# Shaping an antibody Fv against acylphosphatase

The target is acylphosphatase: MNKRIEAIIHGRVQGVAFRYYTDKQARLLGLCGWVANRPDGTVRVVAEGPEPNLRKFAEWLHQGPPAARVDFVDLNWLDATGEFRDFTIRG

The starting Fv, numbered sequentially along each chain: VH: QVQLVQSGAEVKKPGASVKVSCKAFGYTFTDFAMHWVRQAPGQGLEWVGWIFPIKGYTKYAQKFQGRVTMTRDTSISTAYMELSRLRSDDTAVYYCARNLEDLSYTAMAVWGQGTMVTVSS VL: DIQMTQSPSSVSASVGDRVTIACRASQDISDFLNWYQQRPGKAPQLLIYAADTLQSGVPSRFSGSGSGTDFTLTINSLQPEDFATYYCQQSYNTPYTFGGGTKLEIK

Modelled complex:
């Protein structure tokens, strides 16, 4: 059953290839959605797919790429909308 | 020892504002989200919102949006909740509560002693 | 908002009894369910998070179970200090809503 997560990732998370590795992880797990840098220094992620795969993805988001320091993840679960066909980097 | 100590009881008239403080001891204040939860007399618990102290990010329950402001002063490890345009149904004990150490989960692991706010005409 | 329904609203029991408290979510919340204990005149205390994980320092007579929409808190061999009100709370999506509480009273 497909679910959705929406996450805002706080810490030293921009300029550390966070979006690149997020895209890589999402594709590896067969997830659709997007990742973007925000002007406030956070990274925002929206992902849809099977709940087990989203759990693995969420665990990875709490860690981030090697150069990142993830201080906090504001993560919420929702029903999937089915609106996405691919995973993209938006900003 | 991890501890949250809140400001004392307040009595307010309808239309006024109240600002409750929550001072943190025994941990790195900026590492954890701080939740605010209220409990009307004889009633259950209601989540008001949270603040993440390092940059002051907040999220509020929609019911309180526009009336609540959560702030912090990191130099004294203190979180604040201000509620404006008070009504009699805002009468409650207001708690601050620190999130779990495991950042993968949201749960209120350490609680302050509570601050009674009474709104009466 | 996700509504959390607890049952029963109160229960009378004796020291040594086994008690179960139910919590139902208005939608699938996976295992994002916490349990709190509140003794009279005191702040709540976290007992269980992630449906079945005991918080540090909580006695093993407390256990949680469930996933999806239906959850249970079990207290085996009630002790005098367990007479309190118990709240479930979902941590799936904001606002993080609580159940209405279950008051456990001495018989």
């Amino acid at each position: 059953m497909n679910k959705r997560i929406e996450a805002i990732i706080h810490g030293r998370v921009q300029g550390v290839a966070f979006r690149y590795y997020t895209d890589k992880q999402a594709r590896l797990l067969g997830l659709c959605g997007w990742v973007a840098n925000r002007p406030d220094g956070t990274v925002r992620v929206v992902a849809e797919g099977p709940e087990p795969n989203l759990r693995k993805f969420a665990e990875w988001l709490h860690q981030g790429p090697p150069a990142a320091r993830v201080d906090f993840v504001d993560l919420n679960w929702l029903d999937a909308t089915g609106e996405f066909r691919d995973f993209t980097i938006r900003g | 020892q991890v501890q949250l100590v809140q400001s004392g009881a307040e009595v307010k008239k309808p239309g006024a504002s109240v600002k409750v403080s929550c001072k943190a001891f025994g941990y790195t204040f900026t590492d954890f989200a701080m939740h605010w939860v209220r409990q009307a007399p004889g009633q259950g618990l209601e989540w008001v919102g949270w603040i993440f102290p390092i940059k002051g990010y907040t999220k509020y329950a929609q019911k309180f949006q526009g009336r609540v402001t959560m702030t912090r002063d990191t130099s004294i490890s203190t979180a604040y909740m201000e509620l404006s345009r008070l009504r009699s149904d805002d009468t409650a004990v207001y708690y601050c509560a620190r999130n779990l150490e495991d950042l993968s989960y949201t749960a209120m692991a350490v609680w302050g002693q509570g601050t009674m706010v009474t709104v009466s005409s | 908002d996700i509504q959390m329904t607890q049952s029963p609203s109160s229960v009378s029991a004796s020291v040594g009894d086994r008690v179960t408290i139910a919590c139902r979510a208005s939608q699938d919340i996976s295992d994002f369910l916490n349990w709190y204990q509140q003794r009279p005149g005191k702040a709540p205390q976290l007992l269980i998070y992630a449906a079945d994980t005991l918080q540090s320092g909580v006695p093993s007579r407390f256990s949680g179970s469930g996933s999806g929409t239906d959850f249970t808190l079990t207290i085996n061999s009630l002790q005098p200090e367990d007479f309190a009100t118990y709240y479930c709370q979902q941590s799936y999506n904001t606002p993080y809503t609580f159940g209405g509480g279950t008051k456990l009273e001495i018989k």

Every structure and outcome here comes from computational prediction, and none from measurement.

## 1. Light-chain positions 30 and 92

What happens with light-chain p.Ser30Gly + p.Tyr92His? The pair is expected to reduce affinity sharply, so the start remains the incumbent, the best design so far. There, Ser30 hydrogen-bonds to target Glu51 and Arg55, while Tyr92 lies against target Trp77 and pairs with its backbone. The variant cannot be placed reliably, leaving its contacts unknown.

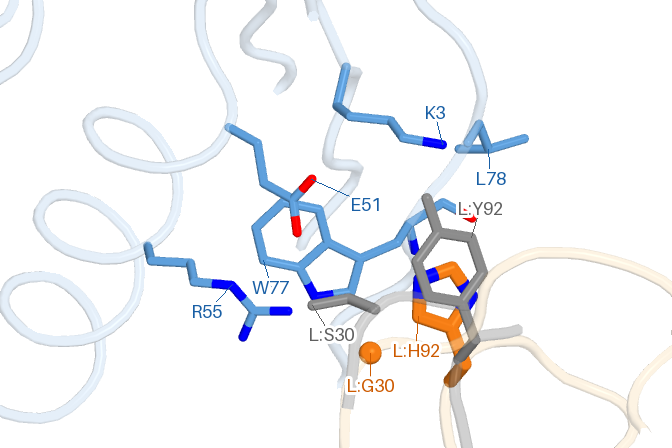
Light-chain p.Ser30Gly + p.Tyr92His, with old side chains gray, new ones orange, and target residues including Glu51, Arg55 and Trp77 blue. In every panel, a dashed line is a polar contact in that particular model; the text follows the consensus of the predictions, so the two can differ.

## 2. Heavy-chain positions 33 and 104

How does heavy-chain p.Ala33Val + p.Ser104Arg fare? It is expected to enhance affinity greatly and becomes the incumbent. Ala33 in CDR-H1 and Ser104 in CDR-H3 only graze target Phe72 and His62, respectively, whereas their larger replacements settle against them. Heavy-chain Phe52 also gains contact with target His10. Fuller packing probably helps, though neither change can be credited alone.

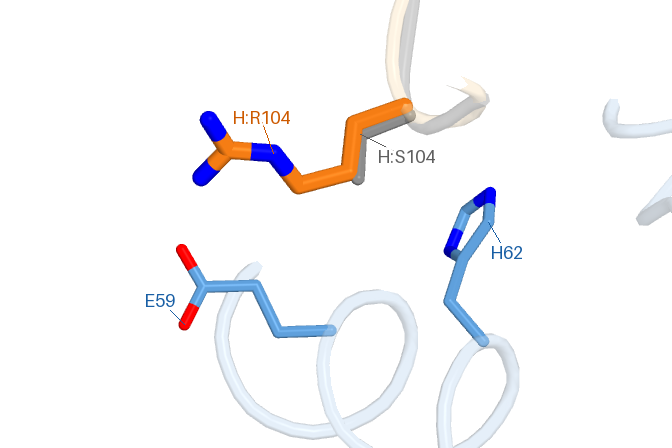
Heavy-chain p.Ser104Arg beside target Glu59 and His62.

## 3. Heavy-chain position 57

What does removing a hydroxyl through heavy-chain p.Tyr57Phe do? This change is expected to enhance affinity and is carried forward. The CDR-H2 ring still rests against target His10, Asp40 and Thr42, but loses its hydrogen bond to the Asp40 backbone. Perhaps that bond does not repay the cost of stripping water from the hydroxyl.

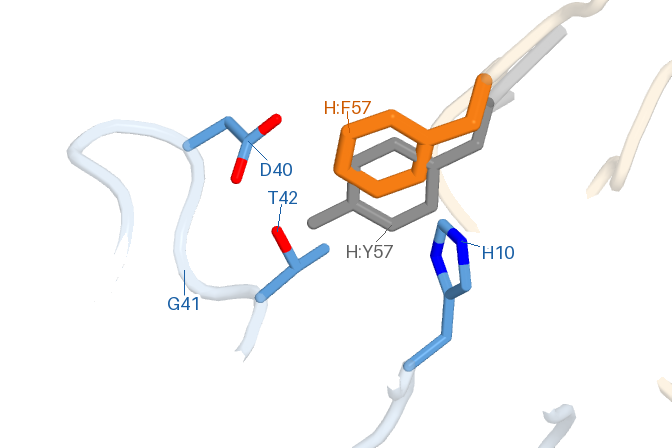
Heavy-chain p.Tyr57Phe with target His10, Asp40, Gly41 and Thr42.

## 4. Heavy-chain 57 and light-chain 31

What about heavy-chain p.Phe57Asn + light-chain p.Asp31Trp? Together they are expected to reduce affinity greatly, and the incumbent stays. Asn57 keeps target His10 but loses Asp40 and Thr42. In CDR-L1, Trp31 lies against target Arg55, where Asp31 forms a salt bridge. Either the lost packing or the lost charge pairing could be responsible.

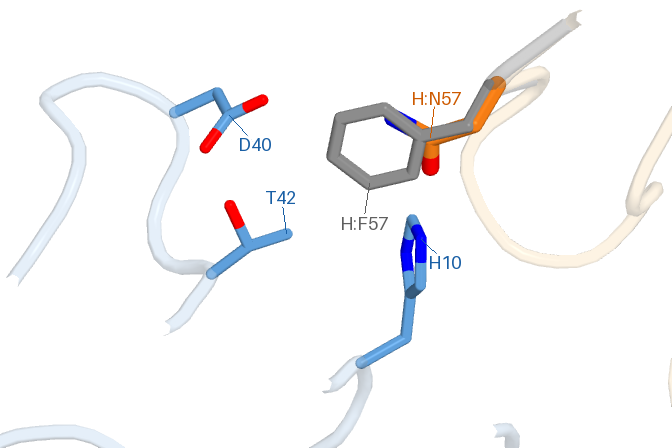
Heavy-chain p.Phe57Asn near target His10, Asp40 and Thr42.

## 5. Heavy-chain 57 and light-chain 96

Where does heavy-chain p.Phe57Tyr + light-chain p.Tyr96Phe lead? It is expected to reduce affinity and is set aside. Tyr57 now packs only against target His10, and Phe96 loses Tyr96's faint contact with target Asp74 and Asn76. The result agrees with design 3, although the light-chain change may contribute.

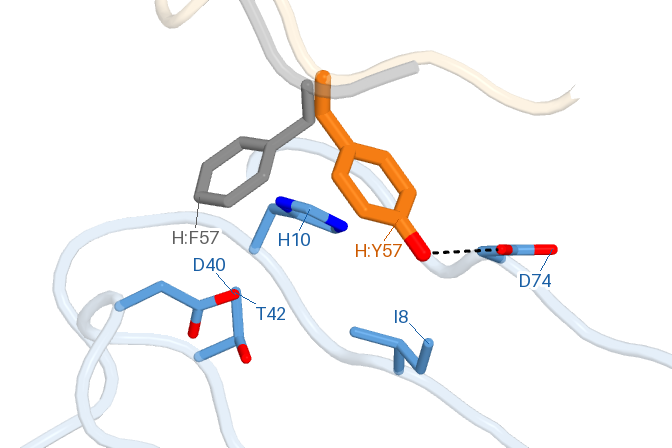
Heavy-chain p.Phe57Tyr among target residues including His10, Asp40 and Thr42.

## 6. Heavy-chain 57 and light-chain 31

How does heavy-chain p.Phe57Asn + light-chain p.Asp31Glu compare? The incumbent holds, as this pair is expected to reduce affinity steeply. Glu31 preserves the salt bridge to target Arg55, but Asn57 again loses target Asp40 and Thr42, and heavy-chain Arg104 stops packing against target His62. Asn57, shared with design 4, is the likely cause, though it is not tested alone.

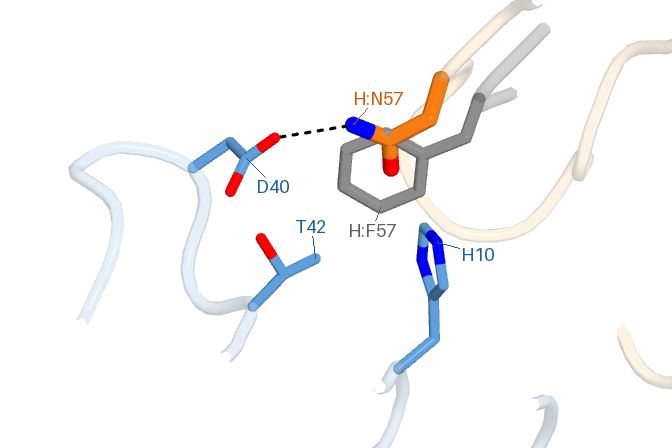
Target His10, Asp40 and Thr42 around heavy-chain p.Phe57Asn.

## 7. Heavy-chain 103 and light-chain 92

What follows from heavy-chain p.Leu103Ile + light-chain p.Tyr92Asn? Affinity is expected to stay about the same, and the incumbent remains. Ile103 keeps the backbone hydrogen bond to target His62 and adds packing against His62 and Val70. Asn92 still pairs with the backbone of target Trp77 and trades packing for another hydrogen bond there, while light-chain Asn93 loses its own. Gains and losses may cancel.

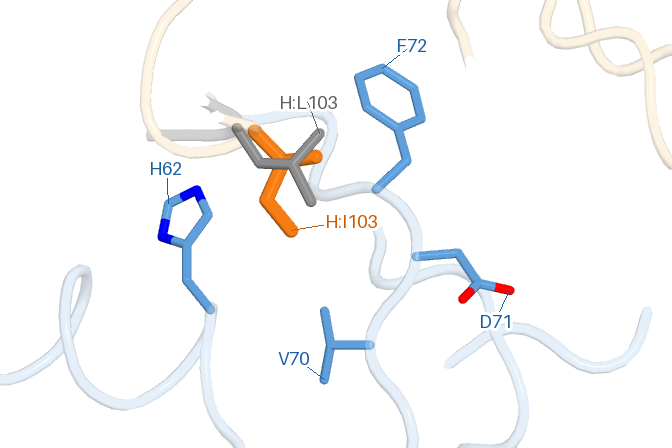
Heavy-chain p.Leu103Ile with target His62, Val70, Asp71 and Phe72.

## 8. Heavy-chain positions 52 and 104

Which way does heavy-chain p.Phe52Tyr + p.Arg104Ser go? It is expected to reduce affinity, so neither change is kept. Tyr52 retains target His10 and Phe72 but loses Asp71. Ser104 still meets target His62, yet cannot make the salt bridge to target Glu59 that Arg104 forms in the incumbent. Both losses plausibly matter.

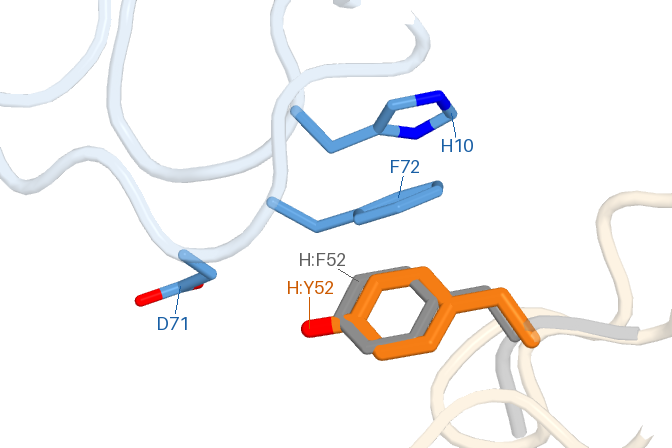
Heavy-chain p.Phe52Tyr beside target His10, Asp71 and Phe72.

## 9. Light-chain position 30

What does light-chain p.Ser30Tyr do by itself? It is expected to reduce affinity greatly and is dropped. The ring lies against target Lys3 and Glu51, but serine's hydrogen bonds to target Glu51 and Arg55 disappear. Light-chain Asp28 also loses its salt bridge to Lys3, along with its close approach to the like-charged Glu51. Bulk seems to disrupt this polar network.

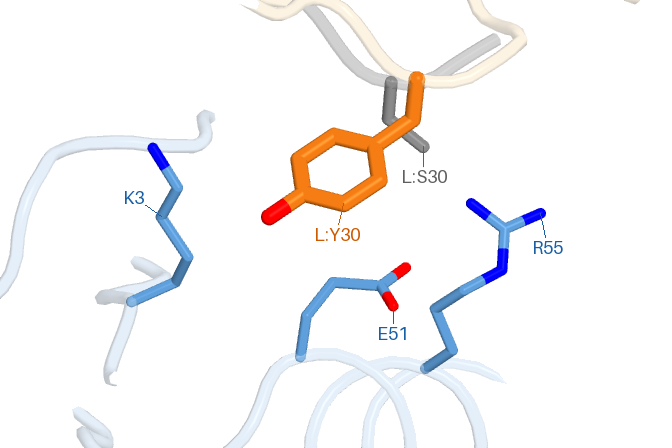
Light-chain p.Ser30Tyr with target Lys3, Glu51 and Arg55.

## 10. Heavy-chain positions 59 and 103

And heavy-chain p.Lys59Tyr + p.Leu103Asn? These changes are expected to reduce affinity, leaving the incumbent in place. Lys59 forms a salt bridge with target Asp74, whereas uncharged Tyr59 finds no stable partner. Position 103 exchanges its backbone hydrogen bond to target His62 for a bond to the backbone of target Asp71. The missing charge pair may account for part of the decline.

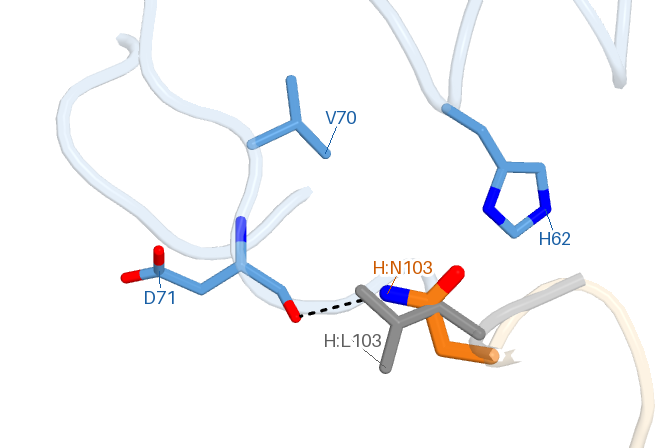
Heavy-chain p.Leu103Asn near target His62, Val70 and Asp71.

## 11. Light-chain positions 30 and 93

What should we expect from light-chain p.Ser30Asn + p.Asn93Met? The combination is expected to reduce affinity sharply and is discarded. Asn30 still hydrogen-bonds to target Glu51 and Arg55. Met93 stays against target Asn76 but loses the bond to the target's Trp77 backbone. The absent amide is one possible cause, and a poorer fit at position 30 is another.

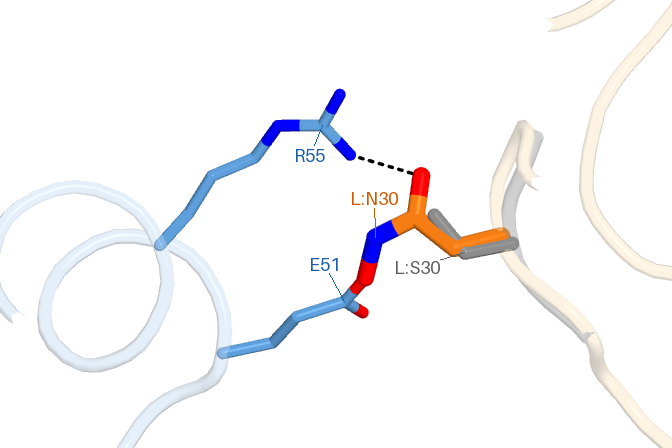
Light-chain p.Ser30Asn beside target Glu51 and Arg55.

## 12. Heavy-chain 103 and light-chain 28

How does the interface take heavy-chain p.Leu103His + light-chain p.Asp28Glu? This design is expected to reduce affinity, so the incumbent stands. His103 loses the backbone hydrogen bond and only brushes target His62 and Asp71. Glu28 no longer sits close to target Glu51, but also loses the salt bridge to target Lys3. Keeping a charge does not guarantee keeping its geometry.

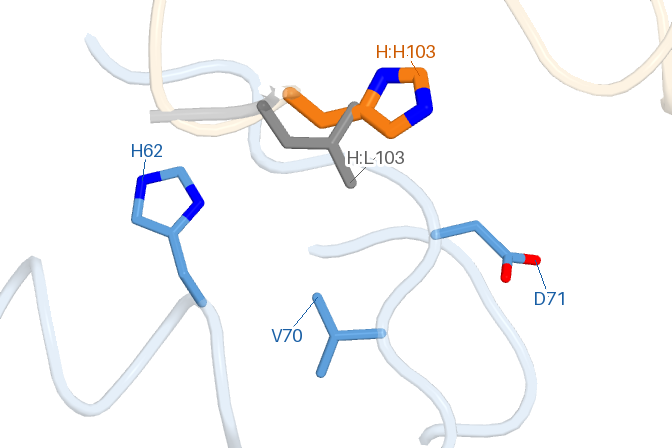
Heavy-chain p.Leu103His with target His62, Val70 and Asp71.

## 13. Light-chain position 92

What is the effect of light-chain p.Tyr92Val? On its own it is expected to reduce affinity greatly, and it is not retained. Like tyrosine, valine rests against target Trp77 and pairs with its backbone, so the contacts do not explain the result. Nor is a ring clearly essential, given Asn92 in design 7.

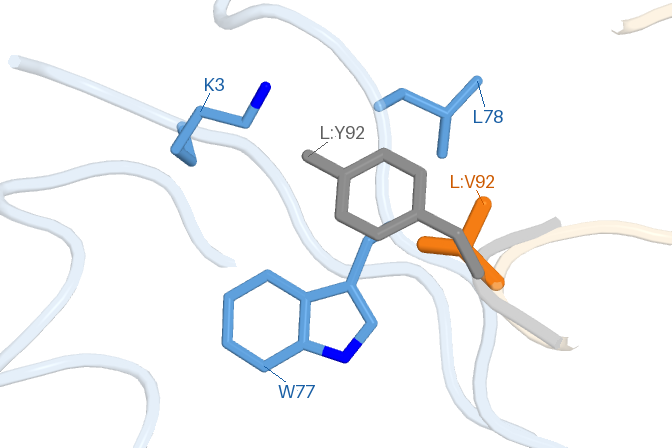
Light-chain p.Tyr92Val near target Lys3, Trp77 and Leu78.

## 14. Heavy-chain positions 52 and 59

What comes of heavy-chain p.Phe52Met + p.Lys59Asn? The pair is expected to reduce affinity steeply, and the incumbent continues. Met52 keeps target His10 but gives up Asp71 and Phe72, while Asn59 scarcely reaches target Asp74. CDR-H2 probably suffers from losing ring packing and a salt bridge together.

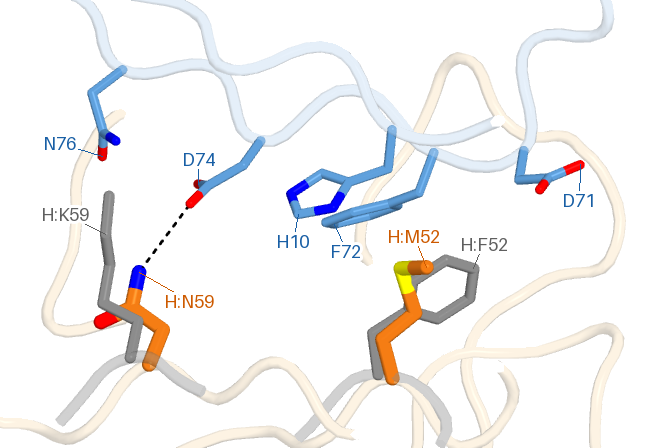
Heavy-chain p.Phe52Met + p.Lys59Asn with target residues including His10, Asp71, Phe72 and Asp74.

## 15. Heavy-chain positions 54 and 104

Where does heavy-chain p.Ile54Lys + p.Arg104Tyr land? It is expected to enhance affinity and becomes the incumbent. Ile54 has no stable partner, whereas Lys54 packs and forms a salt bridge with target Asp71, despite the like-charged target Arg69 nearby. Tyr104 trades arginine's salt bridge for broader packing across target Ala58, Glu59, His62 and Leu75. Heavy-chain Tyr105 gains a hydrogen bond to target Arg55, while heavy-chain Phe52 loses target His10. Either change could supply the benefit.

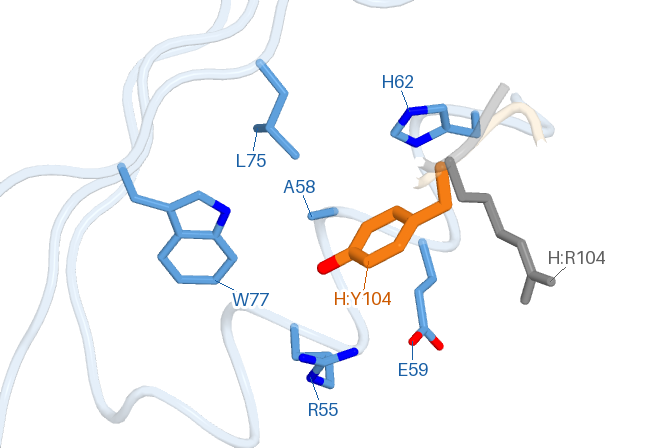
Heavy-chain p.Arg104Tyr among target residues including Ala58, Glu59, His62 and Leu75.

## What the target wants

Design 15 is the best overall and is expected to enhance affinity greatly over the start. Its net changes are heavy-chain p.Ala33Val + p.Ile54Lys + p.Tyr57Phe + p.Ser104Tyr.

Its sequence is: VH: QVQLVQSGAEVKKPGASVKVSCKAFGYTFTDFVMHWVRQAPGQGLEWVGWIFPKKGFTKYAQKFQGRVTMTRDTSISTAYMELSRLRSDDTAVYYCARNLEDLYYTAMAVWGQGTMVTVSS VL: DIQMTQSPSSVSASVGDRVTIACRASQDISDFLNWYQQRPGKAPQLLIYAADTLQSGVPSRFSGSGSGTDFTLTINSLQPEDFATYYCQQSYNTPYTFGGGTKLEIK

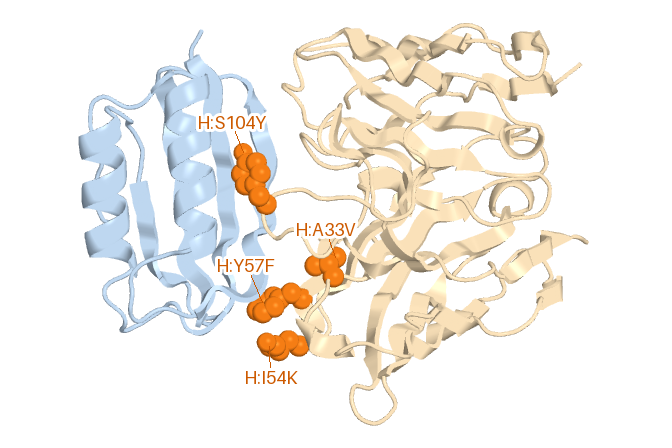
The final complex, with the target pale blue, the binder pale orange and side chains that differ from the start as orange spheres.

On the heavy chain, the predictions favor hydrophobic Val33, Trp50 and Phe52 around the target's strand residue Phe72, and Phe57 against target His10, Asp40 and Thr42. They also favor designs with lysines at 54 and 59 facing target Asp71 and Asp74. Along the target helix bearing His62, they prefer leucine or possibly isoleucine at 103 and a large side chain at 104. Most of these preferences rest on paired changes.

On the light chain, they favor short polar residues, Asp28, Ser30 and Asp31, facing target Lys3, Glu51 and Arg55. Light-chain Tyr92, Asn93 and Thr94 supply hydrogen bonds along the target strand at Asn76 and Trp77.

The predictions argue most directly against tyrosine at light-chain 30 and valine at light-chain 92. They also disfavor designs that shrink or hydroxylate heavy-chain Phe52 or Phe57, or remove the charge of heavy-chain Lys59.